The site on this target, a glycosyltransferase 2-like domain-containing protein from unclassified Ignavibacteria, posed a mixed chemical problem. It offered stretches of backbone available for hydrogen bonding, set among hydrophobic side chains and bordered by charges of both signs. A binder had to satisfy all of these with one fold.

The target sequence was: MNISYVLLTAAKNEENFIRQTIESIVSQKVLPVKWVIVSDASIDSTDDIIQHYTHKFNFIQYVRVTNQSIRDFSCKIFALNIGYEYLKDVVYDFIGILDADVTLSTIYYETILNKFLLDQKLGIAGGIIYDFLQWQVS

The starting minibinder, 90 residues long, was: GKKIEADLFEIRNEDGVFFVFALLGGKPKSVKAKNPEEAAKAIEKILRKAKSKTSFSFQLIRPKNKPALELFAKLLGRADSRADLKKLLE

Computed backbone of the complex, before any changes:
């Protein structure tokens, strides 16, 4: 596949889910060319988990933000804007924002990218998130 | 933790008109909207019926489609009460 995408993620205190999210992305059949994960002043193990994966996968970049002086922005949007600056020199066809607590199938981005290849009028595409009680069932 | 099902959400823009397609539990839904504000309202209605509590995170956006990028920023702003992706749009 000759198309590329990048990801942005803002994470705050996601130690319970961030590992699963990262594992689902590094297992994608089509990997992003860059993924910026911005920790919004996490105080739990979130940052240590992210940094472990940056040593294993060169497309993952860790950024930490602290001490926000602008009060008119939500913390999530501020973190995302900071992370976007790390993508300004990256060449890509598509950009996505991914929550720090989402687990995706290994073909998720391949499936979505194929839809973009088939339709030049398509501007936004993806699945709809449902909350699952899979931990209670299994 | 959240997991994505096979349901789909697709937004096309042709000459400023938004075509929103959703496949929810095997049932297609289509909405036509003439501007980003109407499109955002239609998408929120579809998400409410699907009992989704999350915004459009995990979508891919074609950034050269400027109307789609503007719509995405509006959707994030409506989900995060003071959200504004002005830097991303600039």
């Amino acid at each position: 596949m000759n198309i590329s995408y990048v990801l942005l993620t803002a994470a705050k205190n996601e130690e319970n889910f961030i590992r699963q999210t990262i594992e689902s992305i590094v297992s994608q059949k089509v990997l992003p060319v860059k993924w910026v994960i911005v920790s919004d002043a996490s105080i739990d193990s979130t940052d240590d988990i992210i940094q472990h994966y940056t040593h294993k996968f060169n497309f993952i970049q860790y950024v930490r933000v602290t001490n926000q002086s602008i009060r008119d922005f939500s913390c999530k949007i501020f973190a995302l804007n900071i992370g976007y600056e790390y993508l300004k020199d990256v060449v890509y066809d598509f950009i996505g924002i991914l929550d720090a607590d989402v687990t995706l199938s290994t073909i998720y981005y391949e499936t979505i990218l194929n839809k973009f290849l088939l339709d030049q009028k398509l501007g936004i595409a993806g699945g709809i998130i449902y909350d699952f009680l899979q931990w209670q069932v299994s | 933790g959240k997991k994505i099902e096979a349901d789909l959400f697709e937004i096309r823009n042709e000459d400023g008109v938004f075509f929103v397609f959703a496949l929810l539990g095997g049932k297609p839904k289509s909405v036509k909207a003439k501007n980003p504000e109407e499109a955002a309202k239609a998408i929120e209605k579809i998400l409410r019926k699907a009992k989704s509590k999350t915004s459009f995170s995990f979508q891919l956006i074609r950034p050269k489609n400027k109307p789609a990028l503007e719509l995405f920023a509006k959707l994030l702003g409506r989900a995060d009460s003071r959200a504004d992706l002005k830097k991303l749009l600039e």

Every structure and outcome here was computed by a model, and none was measured. Each variant was made from the baseline, the best design up to that point, and compared with it.

We begin with E10V, E14W and L88V. The binder's Glu10 had formed a salt bridge with target Lys115, while Glu14 touched target Lys121 and Leu88 touched target Tyr84. Predicted affinity fell sharply. Trp14 kept its partner and Val88 found new ones, but Val10 could not pair with the lysine, a plausible source of the loss.

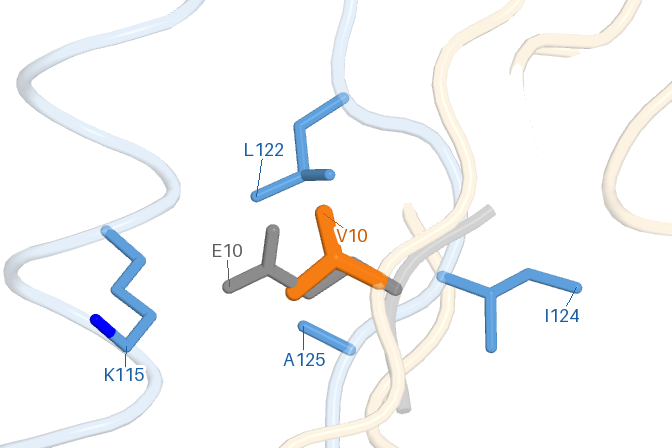
E10V beside target Lys115, Leu122, Ile124 and Ala125, with the old side chain gray, the new one orange and target residues blue. Only one of the repeated predictions is pictured each time, with dashes for its possible hydrogen bonds; the text counts only contacts that most of the models share.

E5P and F58S changed two binder loops. Glu5 had rested on target Tyr130, and Phe58 on target Gly127, Ile128 and Ile129. Predicted affinity rose greatly, and this variant became the baseline. Pro5 settled against target Leu104, Tyr108, Gly127 and Ile129, while Ser58 hydrogen-bonded to target Tyr108 and the Gly127 backbone. Perhaps shrinking one side chain made room for the other, though neither swap was tried alone.

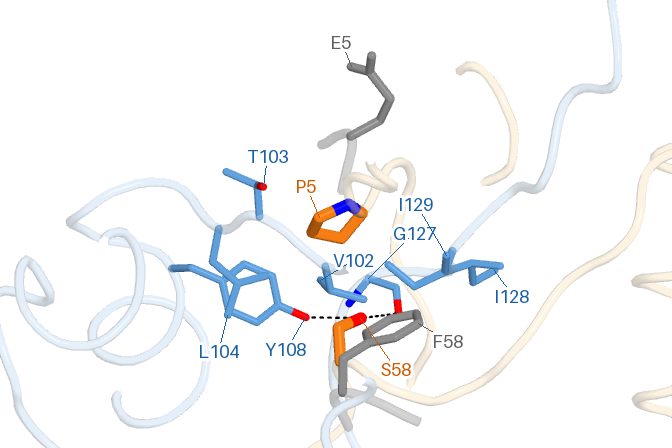
F58S and E5P near target Leu104, Tyr108, Gly127 and Ile129.

Next, E10V was combined with K53E and E90N. Glu10 still paired with target Lys115, Lys53 made a backbone hydrogen bond with target Asp131, and Glu90 had no stable partner. Computed binding went down steeply. Both interactions disappeared, and Asn90 added nothing. Besides the missing salt bridge, repulsion between the new glutamate and the target's aspartate may have contributed.

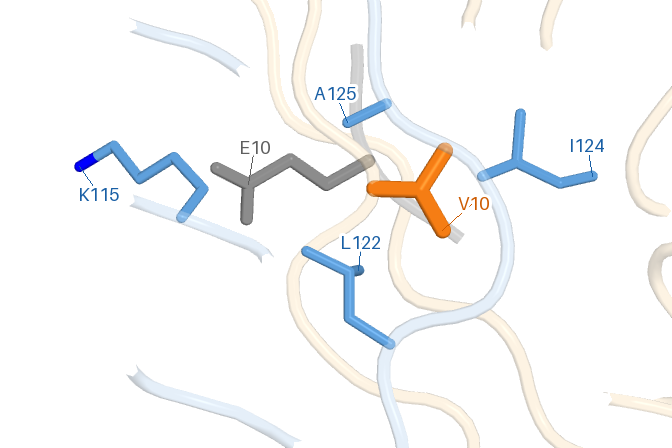
E10V with target Lys115, Leu122, Ile124 and Ala125.

I4W replaced an isoleucine touching target Thr103, and L60V shortened a leucine nestled among target Tyr109, Ile112, Leu113 and Phe116. Predicted affinity was essentially unchanged, so the baseline stayed. Trp4 met target Tyr108, while Val60 kept most of the cluster and its backbone bond to target Ala125. The hollow apparently accepted a smaller aliphatic group.

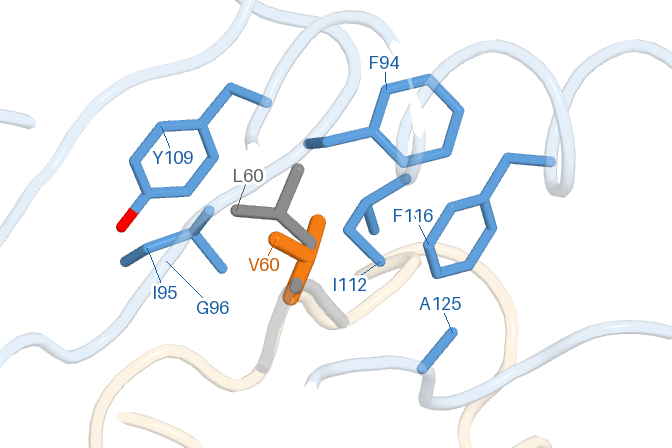
L60V among target Phe94, Tyr109, Ile112, Phe116 and Ala125.

I4T, A6Q and S52V altered binder residues that had touched target Thr103, Tyr130 and Phe132, respectively. Together they were predicted to improve binding, and all three were carried forward. Thr4 and Gln6 kept the old contacts, including the backbone bond from position 6 to target Ile128, and Val52 moved onto target Tyr130. Such small differences do not readily explain the gain.

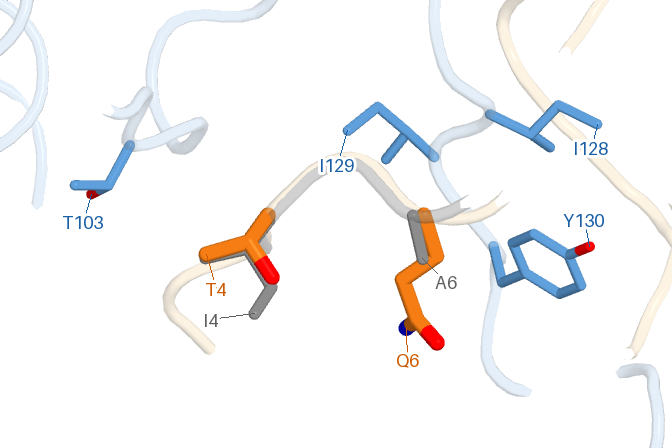
A6Q and I4T alongside target Thr103, Ile128, Ile129 and Tyr130.

Then came K2R, S58D and F72M. Lys2 had touched target Phe17 and Thr103, Ser58 had bonded to target Ile97, Tyr108 and Gly127, and Phe72 had covered target Ile97 and Ile124. Predicted affinity decreased. Arg2 only grazed the surface, Met72 let go of Ile97, and Asp58 lost the bonds that the serine's backbone had made. Any of these could have mattered.

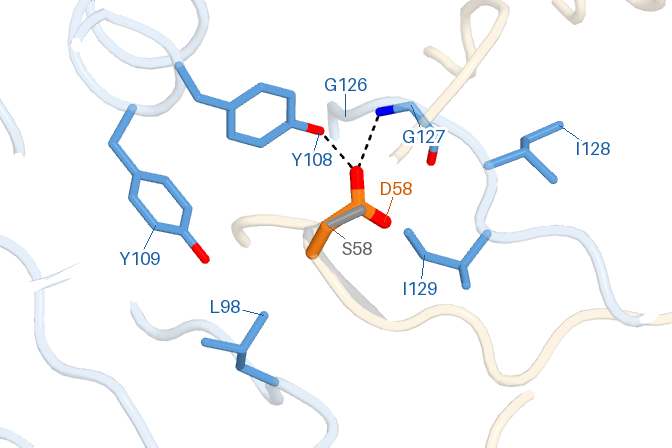
S58D near target Tyr108, Gly127 and Ile129.

K3Y, L8M and A68L were tried together. Lys3 had formed a salt bridge with target Asp101, Leu8 lay against target Lys115, and Ala68 against target Gly123 and Ile124. The variant was predicted to bind far more weakly. Met8 and Leu68 retained those partners, but Tyr3 turned toward target Leu104 and Tyr108, and binder Pro5 lost contacts. The tyrosine may have both forfeited a charge pair and crowded its neighbor.

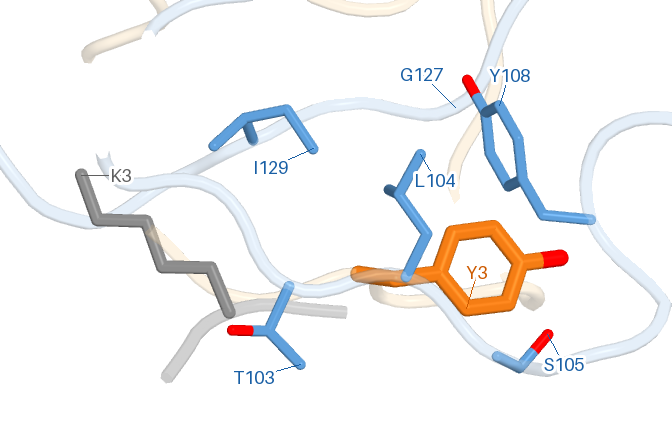
K3Y with target Thr103, Leu104 and Tyr108, the old binder laid onto the new pose.

I11R and S55R introduced two arginines. Ile11 had packed against target Ile124 within a backbone-paired strand, and Ser55 had hydrogen-bonded to target Asp99. Computed binding went down a long way. Arg55 did gain salt bridges to target Asp99 and Asp101, and Arg11 kept the pairing. A charge beside the hydrophobic Ile124 may have been costly, or Arg55 may have competed with binder Lys3, which lost a backbone bond.

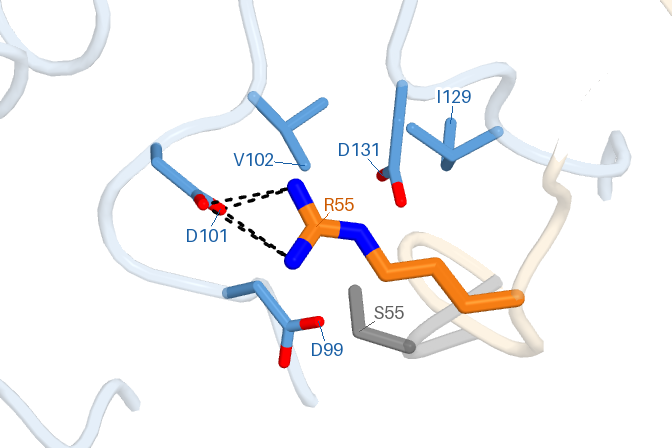
S55R near target Asp99 and Asp101, the old binder laid onto the new pose.

With L8T and Q59L, the binder gave up a leucine touching target Lys115 and a glutamine bonded to the backbone of target Gly126 and Gly127. Predicted affinity held about level, and neither swap was kept. Thr8 made only faint contact, while Leu59 lay on target Ile124 and Gly126. Hydrophobic packing may have offset the lost hydrogen bonds.

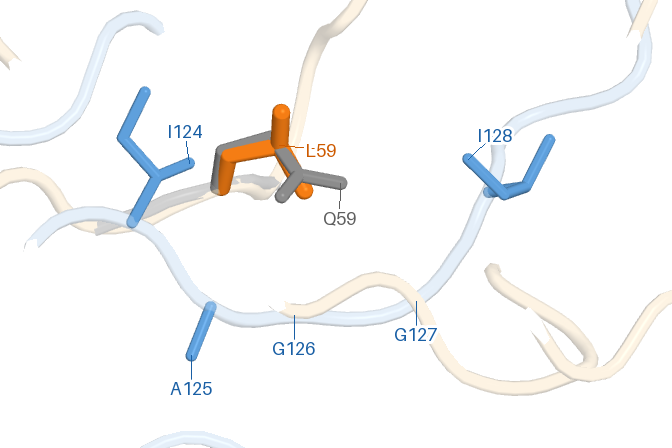
Q59L beside target Ile124, Gly126 and Gly127.

K53R and I61F enlarged two binder side chains. Lys53 had sat against target Asp131, and Ile61 against target Ile95 and Ile124. The pair was predicted to impair binding. Both new residues kept the same partners and backbone bonds, so the contacts leave this result unexplained.

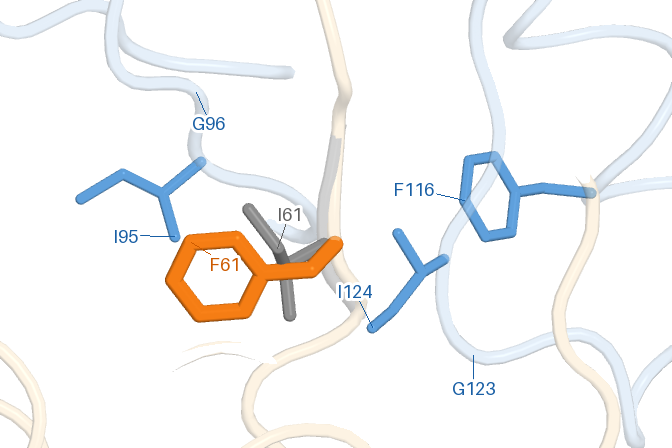
I61F with target Ile95 and Ile124.

S58D returned, now with A83L. Ser58 had its hydrogen bonds around target Tyr108, and Ala83 touched target Ile77. Predicted affinity fell. Leu83 preserved its contact, whereas Asp58 again lost the backbone bonds to target Ile97 and Tyr108. The repetition suggests that a carboxylate fitted this enclosed spot less well than a hydroxyl.

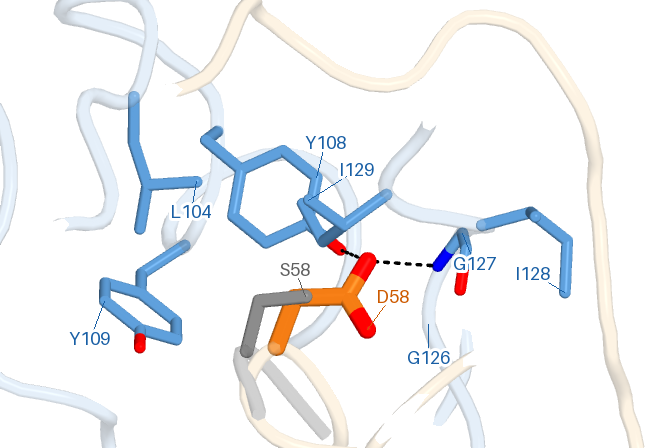
S58D among target Leu104, Tyr108, Gly127 and Ile129.

S55Q, P63V and R82E came next. Ser55 had bonded to target Asp99, Pro63 had touched target Asp93 and Phe94, and Arg82 had engaged target Phe73. Computed binding hardly moved, leaving the baseline in place. Gln55 and Glu82 largely disengaged, but Val63 widened its packing and gained a backbone bond to Asp93, possibly through the amide hydrogen that proline lacks. Gains and losses may have canceled.

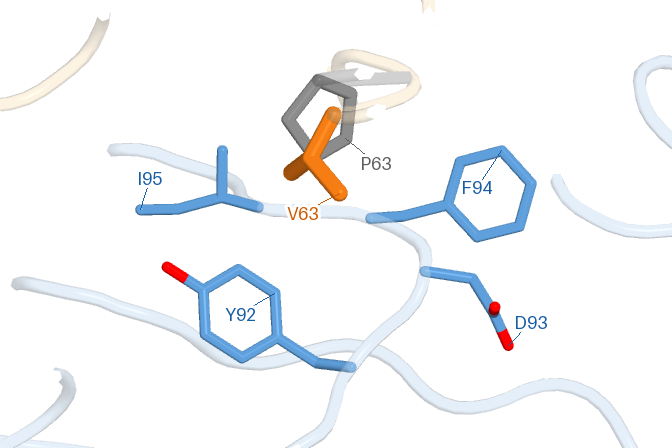
P63V against target Tyr92, Asp93, Phe94 and Ile95.

F9W changed a strand residue lying on target Ile128, and K53P changed the lysine at target Asp131. This variant was predicted to bind more weakly. Trp9 kept its backbone bond to target Gly126 but left Ile128, and Pro53 lost the backbone bond to Asp131. Proline's inability to donate a hydrogen bond could explain part of the decline.

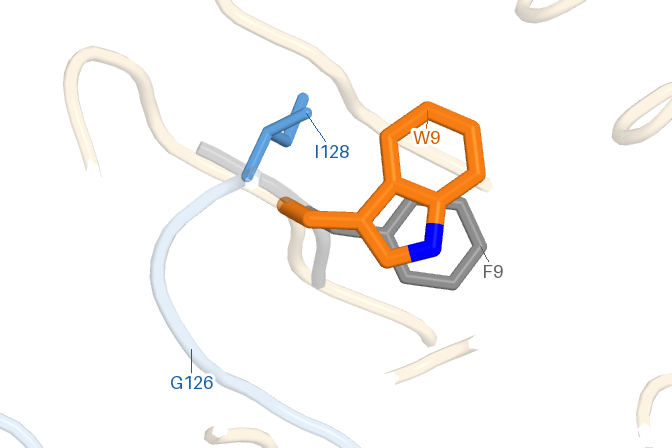
F9W beside target Gly126 and Ile128.

I11L and L88F kept both sites hydrophobic. Ile11 had rested on target Ile124, while Leu88 only brushed target Asn81 and Tyr84. Predicted affinity stayed much the same, as did the baseline. Leu11 reproduced the isoleucine's contacts, and Phe88 reached target Ile97 without evident benefit. Position 11 seemed to tolerate a different aliphatic shape.

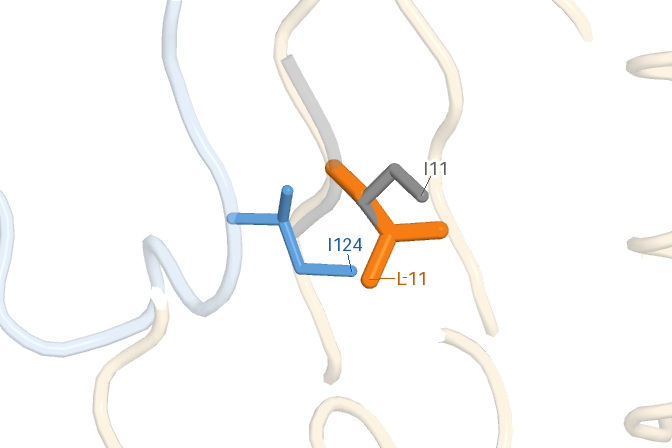
I11L against target Ile124.

L24V and V52M both lay near target Tyr130, which Leu24 grazed and Val52 packed against. Predicted affinity decreased. Val24 remained marginal, and Met52 extended to target Phe132, but binder Ser57 lost its bond to the backbone of target Asp99. The longer side chain may have disturbed that loop, although the contacts are inconclusive.

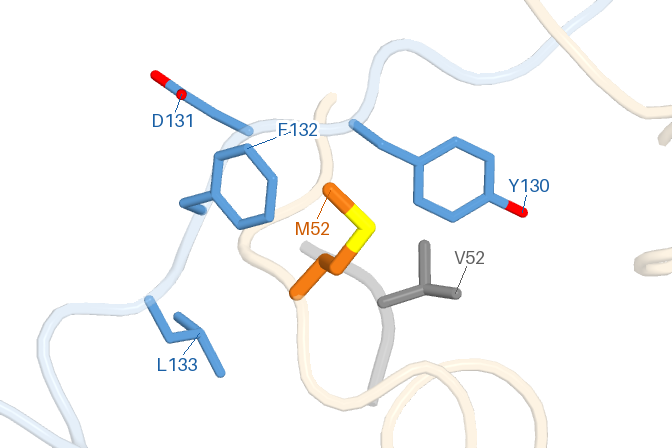
V52M near target Tyr130 and Phe132, the old binder laid onto the new pose.

K3N and L60W acted on the lysine paired with target Asp101 and the leucine in the hollow beside target Phe116. Predicted affinity fell dramatically. The pose shifted, Asn3 lacked the salt bridge, and Trp60 left the hollow for target Ile97 and Ile124. Since valine had been tolerated there, tryptophan was probably too large, though the lost charge may share the blame.

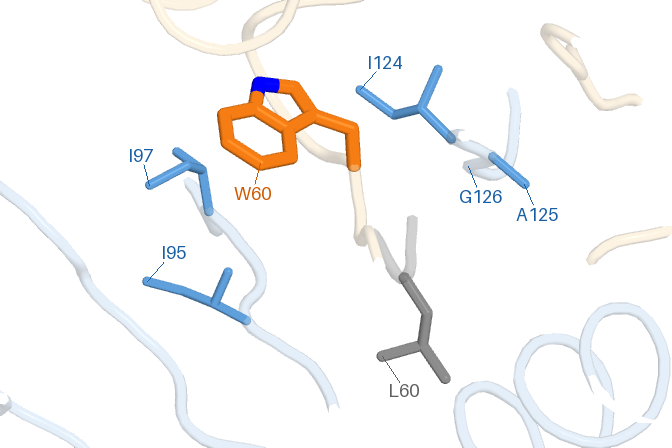
L60W with target Ile97, Ile124 and Ala125, the old binder laid onto the new pose.

Another variant joined K2R, L24A and R62D. Lys2 had touched target Phe17 and Thr103, Leu24 was peripheral, and Arg62 had bonded to target Gln120 and the backbone of Phe116, Asp119 and Leu122. Computed binding went down. Arg2 and Ala24 changed little, but Asp62 lost that whole network. A short acid cannot donate hydrogen bonds to carbonyls as arginine does, which makes this the likeliest cause.

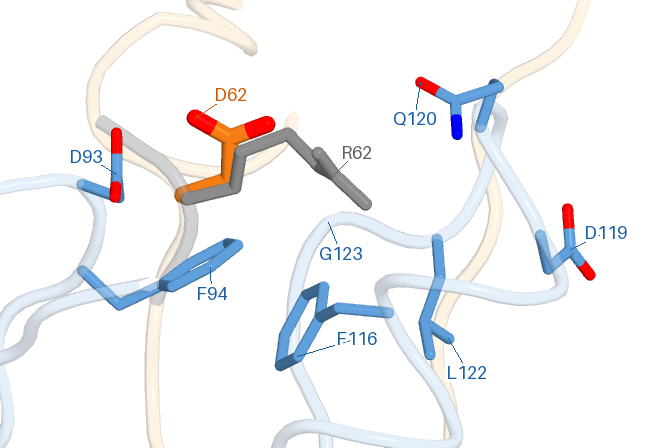
R62D near target Phe116, Asp119, Gln120 and Leu122.

Q6L, L24P and L89R followed. Gln6 had paired with the backbone of target Ile128 and touched Tyr130, Leu24 skimmed those same residues, and Leu89 lay on target Tyr84. The swaps were predicted to impair binding severely. Leu6 and Arg89 held no lasting contacts, and Pro24 scarcely reached the target. A proline within a binder strand may also have distorted the fold.

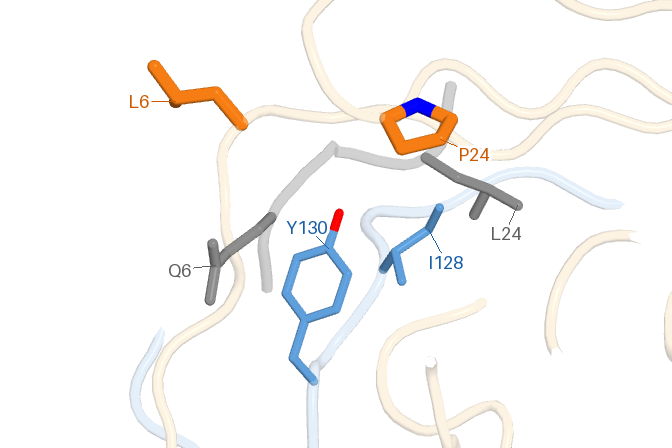
Q6L and L24P with target Ile128 and Tyr130.

K3R, D7G and K53L altered three charged binder residues. Lys3 had paired with target Asp101, Asp7 had bonded to target Tyr130, and Lys53 had met target Asp131. Predicted affinity increased, making this the new baseline. Arg3 bridged both target Asp99 and Asp101 and bonded to the Tyr130 backbone. Gly7 made little contact, and Leu53 kept the backbone bond while touching target Gln134. The arginine's broader network is an appealing explanation, but it was never isolated.

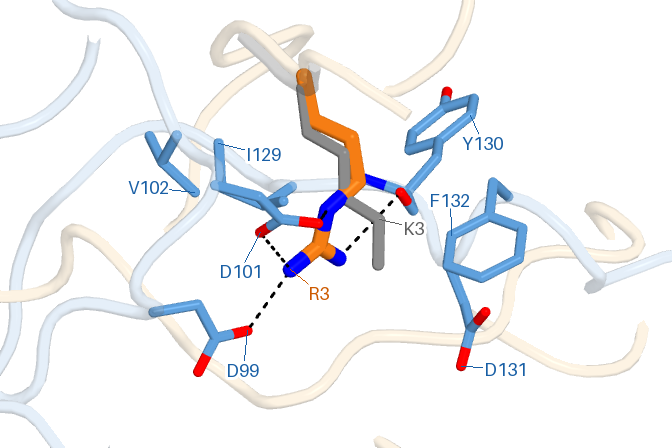
K3R among target Asp99, Asp101, Ile129, Tyr130 and Phe132.

That variant was the best overall, carrying K3R, I4T, E5P, A6Q, D7G, S52V, K53L and F58S. It was predicted to bind far more tightly than the starting design, with a confidently modelled interface.

Its sequence was: GKRTPQGLFEIRNEDGVFFVFALLGGKPKSVKAKNPEEAAKAIEKILRKAKVLTSFSSQLIRPKNKPALELFAKLLGRADSRADLKKLLE

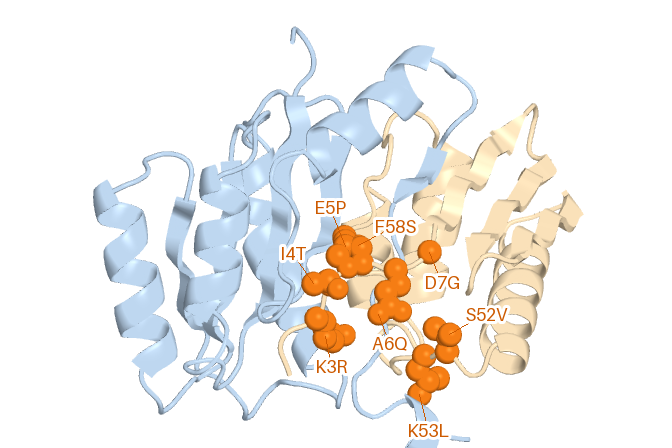
The final complex, with the target pale blue, the binder pale orange and side chains that differ from the start shown as orange spheres.

So what did this target want? The predictions favored backbone pairing from binder positions 6, 9, 11 and 13 along target Lys121 to Ile128, with further backbone bonds from 53 and from 58 through 62. They favored arginine at 3 for the target's acidic loop, glutamate at 10 for target Lys115, and arginine at 62 for the backbone near target Phe116. Proline at 5 with a small hydroxyl at 58 suited the region around target Tyr108, and modest aliphatic side chains suited 11, 60 and 61.

Because swaps came in groups, the cautions are inferences too. The predictions argued against removing the charges at 3, 10 and 62, placing a charge at 11 or 58, enlarging 9, 60 or 61, and putting proline at 24 or 53. Overall, they favored side chains that fitted the available space and left the backbone pairing intact.